User: The target is a putative nucleotidyltransferase from the Terrabacteria group: MLTLDNLLQQRDKILTVAQRHGAYNVRVFGSVVRGEASDRSDVDLLVDYDRSHRSSWFPMGLIEDLEALLGVQVDVVTEKSLKSRLRDRILQEAQPL

The starting design is an 85-residue minibinder: MTAKEKLERIQKALEELFEEVKKEPDIFKKAEAARILMAKIKKANVEALKIQDENDAEQEFDVYRRPMREIRRELARMVEEAEEQ

Predicted starting complex, target first:
Amino acid sequence: MLTLDNLLQQRDKILTVAQRHGAYNVRVFGSVVRGEASDRSDVDLLVDYDRSHRSSWFPMGLIEDLEALLGVQVDVVTEKSLKSRLRDRILQEAQPL
Amino acid sequence: MTAKEKLERIQKALEELFEEVKKEPDIFKKAEAARILMAKIKKANVEALKIQDENDAEQEFDVYRRPMREIRRELARMVEEAEEQ
Repeated sequence: MLTLDNLLQQRDKILTVAQRHGAYNVRVFGSVVRGEASDRSDVDLLVDYDRSHRSSWFPMGLIEDLEALLGVQVDVVTEKSLKSRLRDRILQEAQPL
Repeated sequence: MTAKEKLERIQKALEELFEEVKKEPDIFKKAEAARILMAKIKKANVEALKIQDENDAEQEFDVYRRPMREIRRELARMVEEAEEQ
């Protein structure tokens, strides 16, 4: 069952994986936050990153590692990677892990 | 060429290959073509990441990767369907 509570149970593992890729300030948005997620939904994460420590595979390497950890599909975005209209909507609903 | 133009060319080429895979009526031949295209997408993503890094082109890469992610998911379903036979 994909819920925000289930993700929070994995918080420390998720944050450890994010840190290895230079990512921090991990936030959840999308269907999980809205309570609309199904077994087929992505886990949508918004992160900040430290440019000096990010991997050259960012964000694809982080996505792959989180999918392996969580056993579900994961998407990772940054504020810089998003167009302004989508960015504003996501920032409004995003909740910290 | 700009980072956007380079990524758009890669995306268009892969999308054209995907349309050809979808046209294959034989479930086992389609699955084999899908496996081949998934490997091509993986290699293309490595090149696209280099373009992103060399040009600080995060938005352009995000535009590129989203349709590629959906195509890869569809290809994986084609493989799964054949394996269930």

How does it sit on the target?

Model: It lies against the target with its second and third helices. All structures here are computed, as is every verdict on whether binding rises, falls or holds; nothing is measured.

On helix 2, Val46 and Leu49 rest against target Trp57. The binder's acidic Asp53, Asp56 and Glu58 face a basic patch formed by target Arg51, Arg54 and Lys80. Along helix 3, Phe61 covers target Pro59 and Met60, while Arg65, Arg66, Arg69 and Arg73 meet an acidic region comprising target Asp42, Glu67 and Asp75. This design is our first reference, and any that beats it takes over that role.

User: What does Arg69Val do?

Model: Predicted binding is much stronger, and this design becomes the reference. The arginine forms salt bridges with target Asp42 and Glu67 and a hydrogen bond to the Val74 backbone, whereas valine sits against target Met60. Helix 2 also engages differently: Ile41 and Lys42 replace Val46 and Leu49 against target Trp57, and Asn45 bonds to the backbone of target Ser56. A compact nonpolar residue may let both helices settle better.

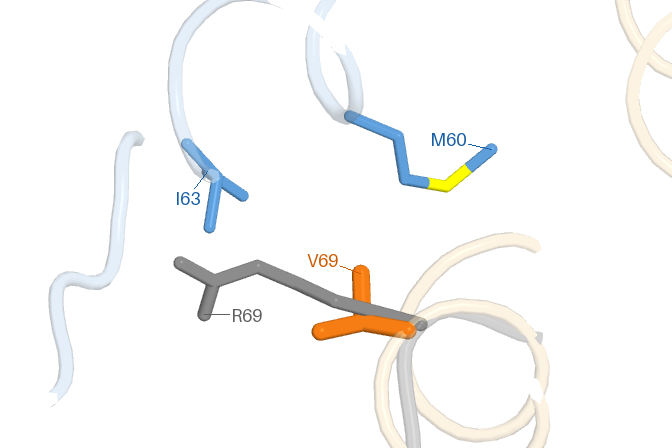
Arg69Val near target Met60 and Ile63, with the old binder laid onto the new pose, the old side chain gray, the new one orange and target residues blue. In every panel, a dashed line is a polar contact in that particular model; the text counts only contacts that most of the models share.

User: And Asn45Leu, on helix 2?

Model: It comes out far behind in the prediction. Asparagine hydrogen-bonds to the backbone of target Ser56 and Phe58 while touching Trp57 and Met60. Leucine is similar in size but cannot make those bonds, which may be why the binder has no reliable placement.

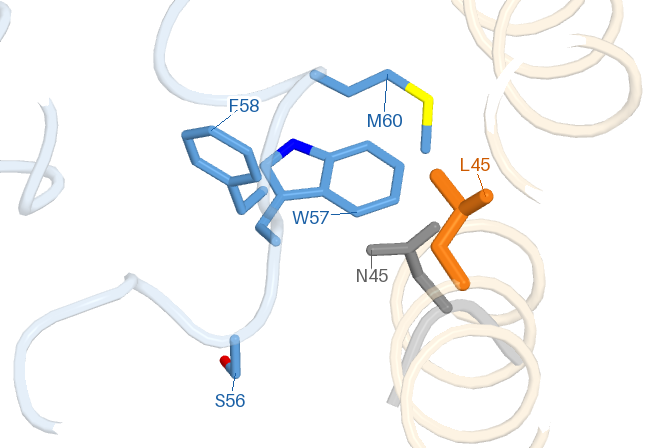
Asn45Leu overlaid on the earlier pose, with target Ser56, Trp57, Phe58 and Met60.

User: How about Gln59Tyr, early in helix 3?

Model: Predicted binding is about the same, so the reference stays. Glutamine lies along target Ser81, Leu82 and Lys83 and bonds to the Leu82 backbone. Tyrosine keeps only the packing with Ser81 and Lys83, while binder Arg65 gains contact with target Pro59, possibly offsetting the loss.

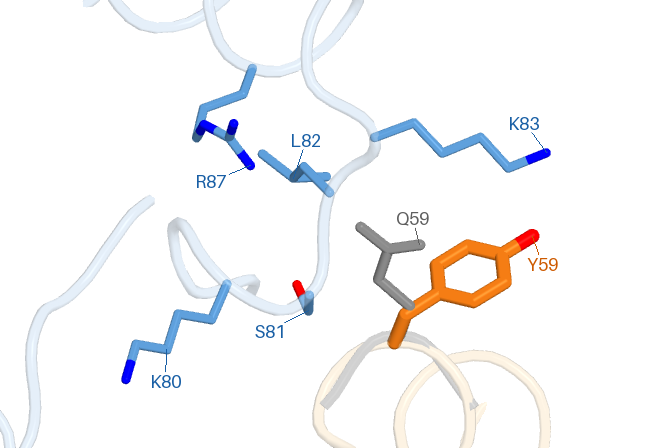
Gln59Tyr beside target Lys80, Ser81, Leu82, Lys83 and Arg87.

User: What happens with Val46Leu?

Model: The modelled interface deteriorates sharply. On helix 2, valine only grazes target Ser56, and the longer leucine presses against it. Binder Leu49 loses that serine and Glu58 loses its salt bridge to target Arg51, although Asp56 gains one to target Lys80. The extra bulk may unseat its neighbours.

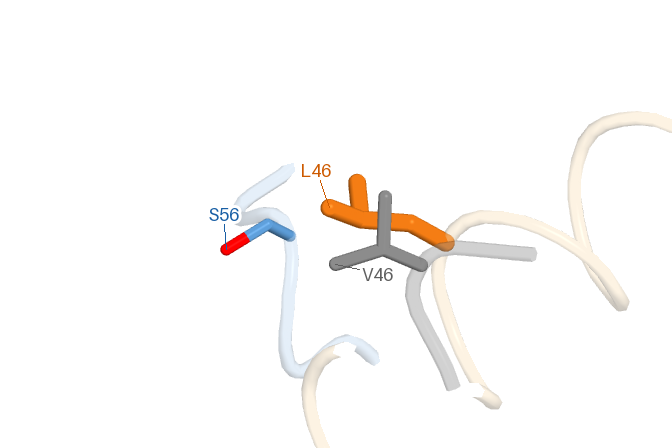
Val46Leu next to target Ser56.

User: And Arg66Glu, on helix 3?

Model: This is predicted to weaken binding greatly. Arginine pairs with target Asp75, and with glutamate no dependable complex emerges. Reversing the charge probably turns attraction into repulsion.

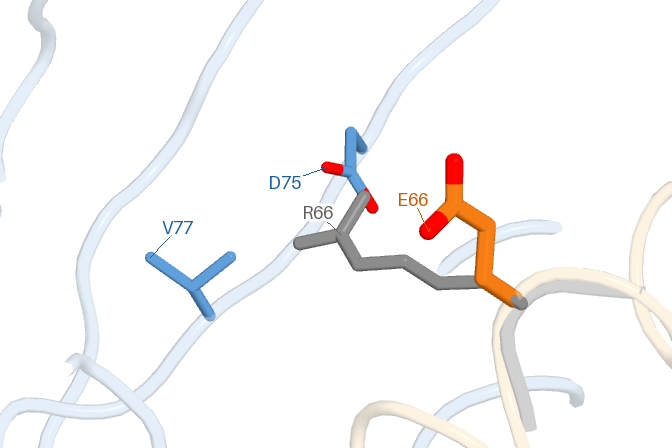
Arg66Glu placed on the earlier pose, near target Asp75 and Val77.

User: What about Asn45Ile?

Model: Predicted binding is far weaker, and the binder's position becomes uncertain. Like leucine, isoleucine lacks the amide that bonds to the backbone of target Ser56 and Phe58. Nonpolar bulk seems a poor substitute, even beside target Trp57 and Met60.

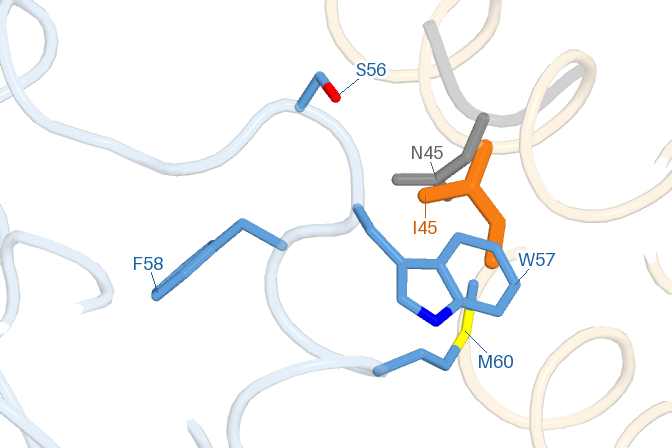
Asn45Ile superimposed on the earlier pose, with target Ser56, Trp57, Phe58 and Met60.

User: How does Asp62Gly fare?

Model: It falls far behind in the prediction. Aspartate rests against target Ser81, while the glycine design finds no convincing fit. Glycine removes that side chain and tends to destabilise helices, so either lost contact or a looser helix 3 could be responsible.

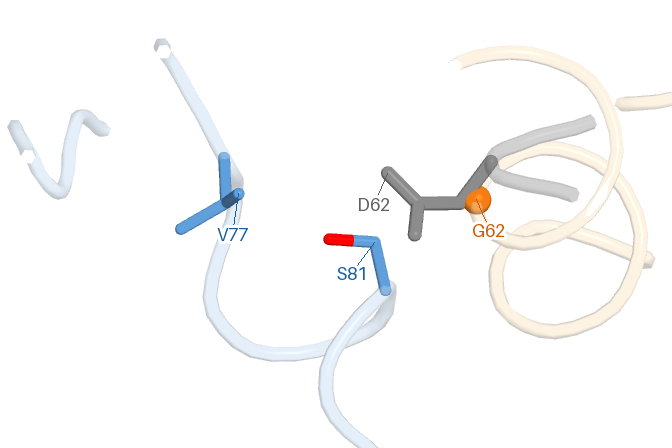
Asp62Gly near target Val77 and Ser81.

User: And Ile41Met, on helix 2?

Model: The modelled interface improves, and the change is carried into the reference. Both side chains touch target Trp57, but flexible, unbranched methionine may fit the broad ring better. Binder Arg72 also gains packing against target Trp57 and Glu64, so some benefit may be indirect.

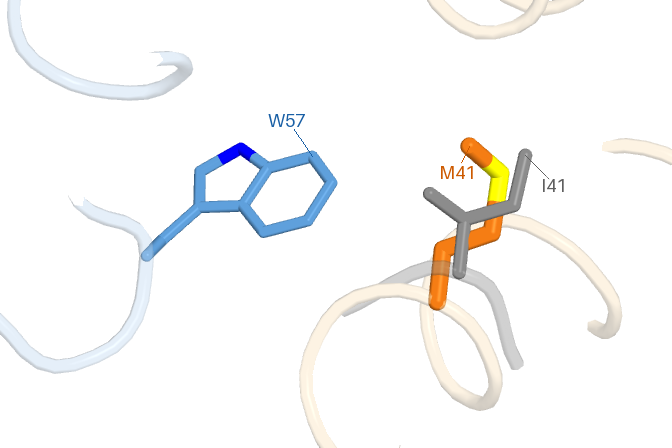
Ile41Met beside target Trp57.

User: What does Lys42Tyr do next door?

Model: It is predicted to weaken binding substantially. Tyrosine touches target Trp57 as lysine does, but the binder shifts. Binder Leu49, Gln52 and Gln59 lose contacts with target Ser56, Tyr49 and Ser81 respectively, while binder Arg65 gains target Met60 and Arg66 reaches target Glu67 and Val74. The rigid ring may force a less favourable seating.

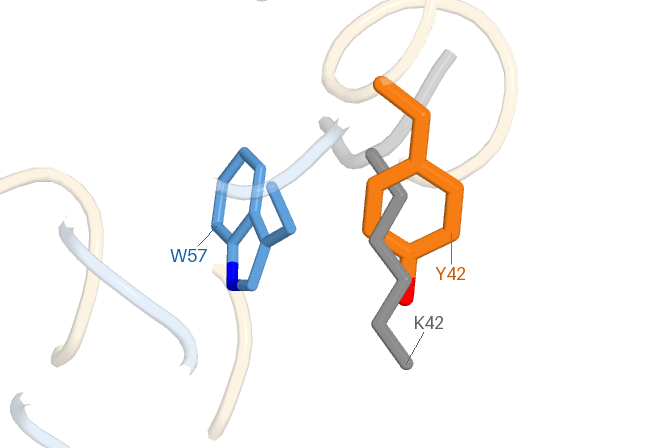
Lys42Tyr beside target Trp57.

User: How about Arg72Met, on helix 3?

Model: This design comes out ahead in the prediction and becomes the reference. Arginine lies against target Trp57 and Glu64, forming a salt bridge with the latter. Methionine gives up that bridge but touches both and adds target Met60, which binder Arg65 now also contacts. Fuller coverage of this nonpolar patch seems to outweigh the charge pair.

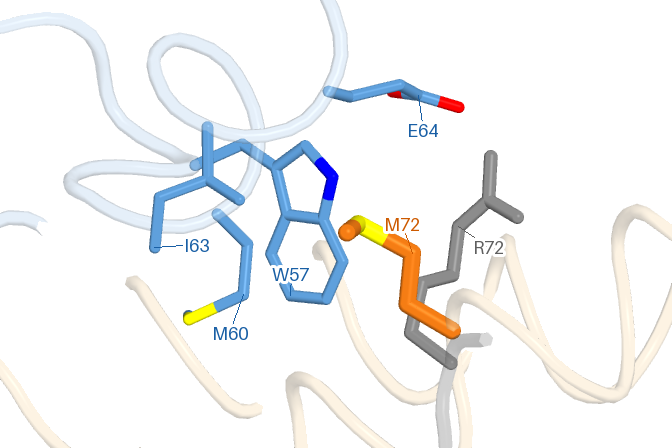
Arg72Met among target Trp57, Met60, Ile63 and Glu64.

User: And Phe61Ile?

Model: Predicted binding is much weaker. Phenylalanine reaches from helix 3 to target Pro59, whereas isoleucine makes no lasting contact, and binder Arg65 loses target Met60. Aromatic rings stack well on proline, and isoleucine is probably too short to stand in.

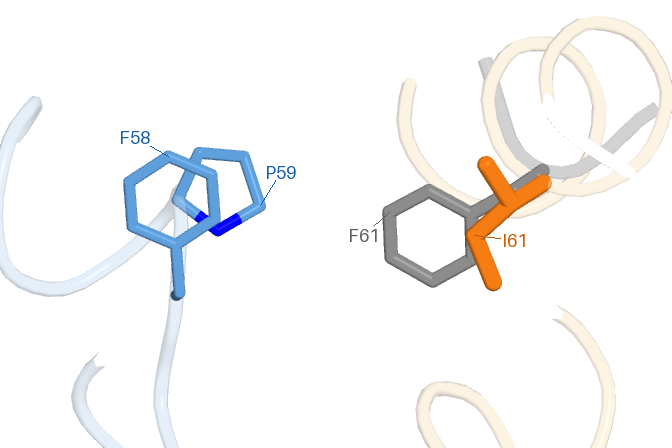
Phe61Ile near target Phe58 and Pro59.

User: What does Gln59Tyr do on the current reference?

Model: Here the modelled interface deteriorates greatly. Tyrosine merely brushes target Ser81, giving up glutamine's packing from Ser81 to Lys83 and its bond to the Leu82 backbone. The same change is neutral before binder Met41 and Met72 arrive, so its effect depends on the background. The contacts do not reveal why tyrosine sits differently.

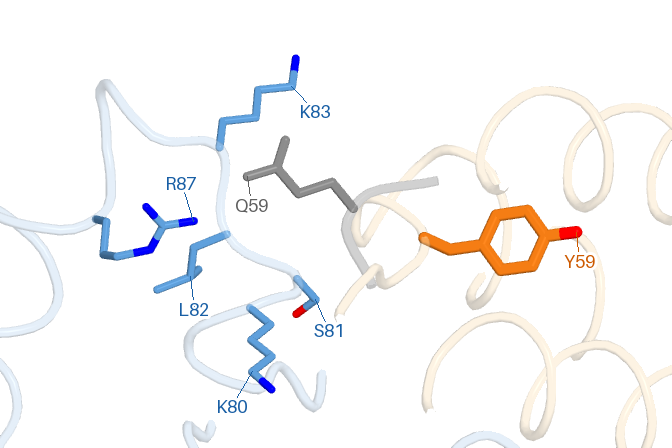
Gln59Tyr with target Lys80, Ser81, Leu82, Lys83 and Arg87.

User: What about Asp53Leu, late in helix 2?

Model: It lands far behind in the prediction, without a trustworthy binding arrangement. Aspartate forms salt bridges with target Arg51 and Arg54. Uncharged leucine cannot, which probably removes an anchor on the basic patch.

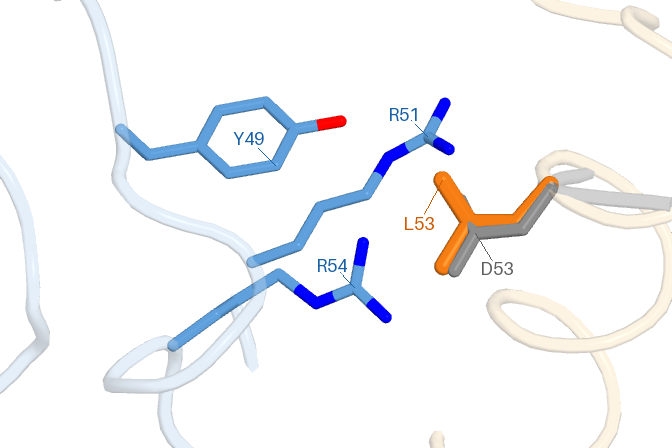
Asp53Leu laid onto the earlier pose, with target Tyr49, Arg51 and Arg54.

User: And Asn45Ser?

Model: Predicted binding is far weaker, with no clear placement. Serine can hydrogen-bond, but is probably too short to span the backbone of target Ser56 and Phe58 as asparagine does. Together with leucine and isoleucine, this suggests the site needs both the amide's polarity and its reach.

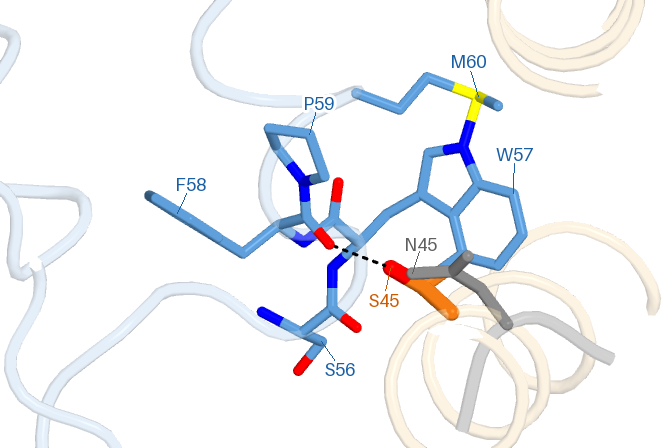
Asn45Ser beside target Ser56, Trp57, Phe58, Pro59 and Met60.

User: How does Met72Tyr fare?

Model: It is predicted to weaken binding. Tyrosine keeps methionine's contacts with target Trp57 and Glu64 but misses Met60. Binder Arg65 also loses target Met60, and Asp56 its salt bridge to target Lys80. Since arginine at position 72 misses Met60 too, reaching it may be methionine's advantage.

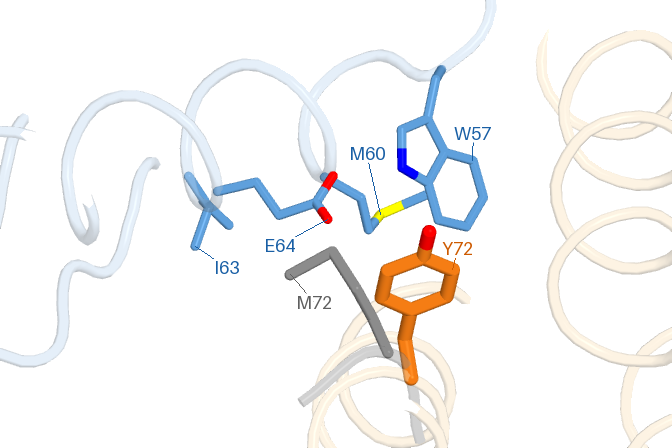
Met72Tyr among target Trp57, Met60, Ile63 and Glu64.

User: What happens with Arg73Gln, on helix 3?

Model: The modelled interface deteriorates severely. Arginine pairs with target Glu67, lies against target Gln73 and bonds to the Val74 backbone. The shorter, neutral glutamine hardly reaches Glu67, and binder Met72 loses target Met60 and Glu64. Arginine likely holds this stretch of helix in place.

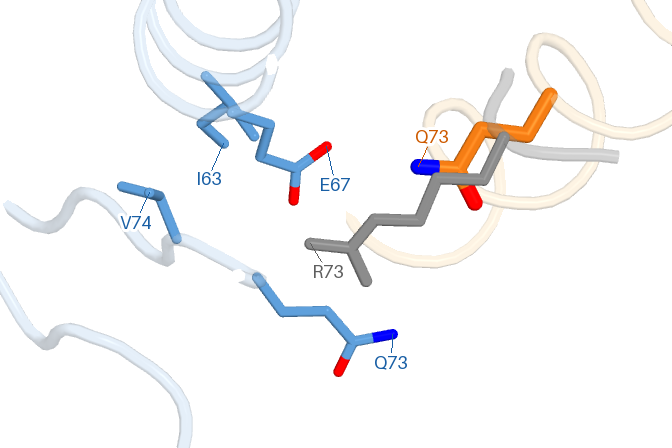
Arg73Gln near target Ile63, Glu67, Gln73 and Val74.

User: And Met68Ile, on the same helix?

Model: It comes out about level in the prediction, so the reference is unchanged. Methionine only skims target Met60, while isoleucine nestles against both Trp57 and Met60. The added packing brings no clear gain, for reasons the contacts leave open.

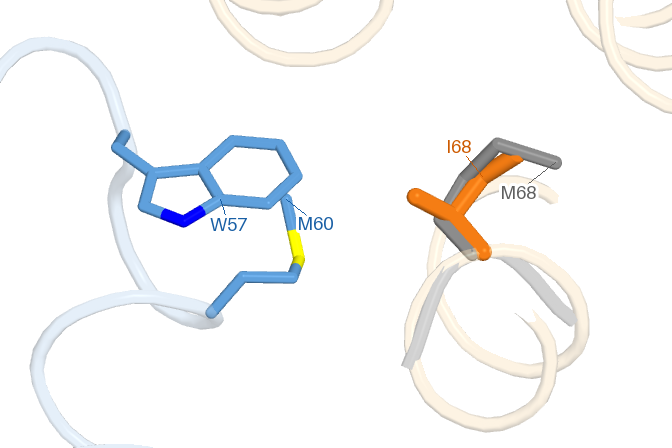
Met68Ile beside target Trp57 and Met60.

User: Which design is best overall?

Model: The one carrying Ile41Met + Arg69Val + Arg72Met, with much stronger predicted binding than the start: MTAKEKLERIQKALEELFEEVKKEPDIFKKAEAARILMAKMKKANVEALKIQDENDAEQEFDVYRRPMVEIMRELARMVEEAEEQ

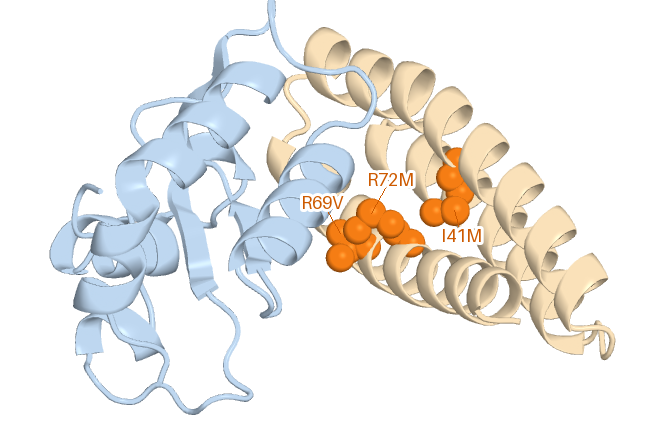
The whole final complex, with the target pale blue, the binder pale orange and the side chains of Ile41Met + Arg69Val + Arg72Met as orange spheres.

User: What does this target want from a binder?

Model: The predictions favor nonpolar coverage of target Trp57, Met60 and Ile63, supplied by flexible methionines at binder positions 41 and 72 and a compact valine at 69, with aromatic Phe61 against target Pro59.

Around that patch, they favor matched polar groups. The binder's Asn45 and Gln59 offer amides to the target backbone, and its Asp53 pairs with target Arg51 and Arg54. Binder Arg66 and Arg73 supply long, positive side chains for target Asp75 and Glu67.

They disfavor removing or reversing those charges, replacing binder Asn45, and introducing glycine at 62, leucine at 46 or tyrosine at 42 or 72. Tyrosine at 59 is neutral at best. Salt bridges need judging by location: the predictions favor trading arginine for nonpolar packing where the replacement reaches target Met60, and keeping it at 66 and 73, where it faces the acidic region.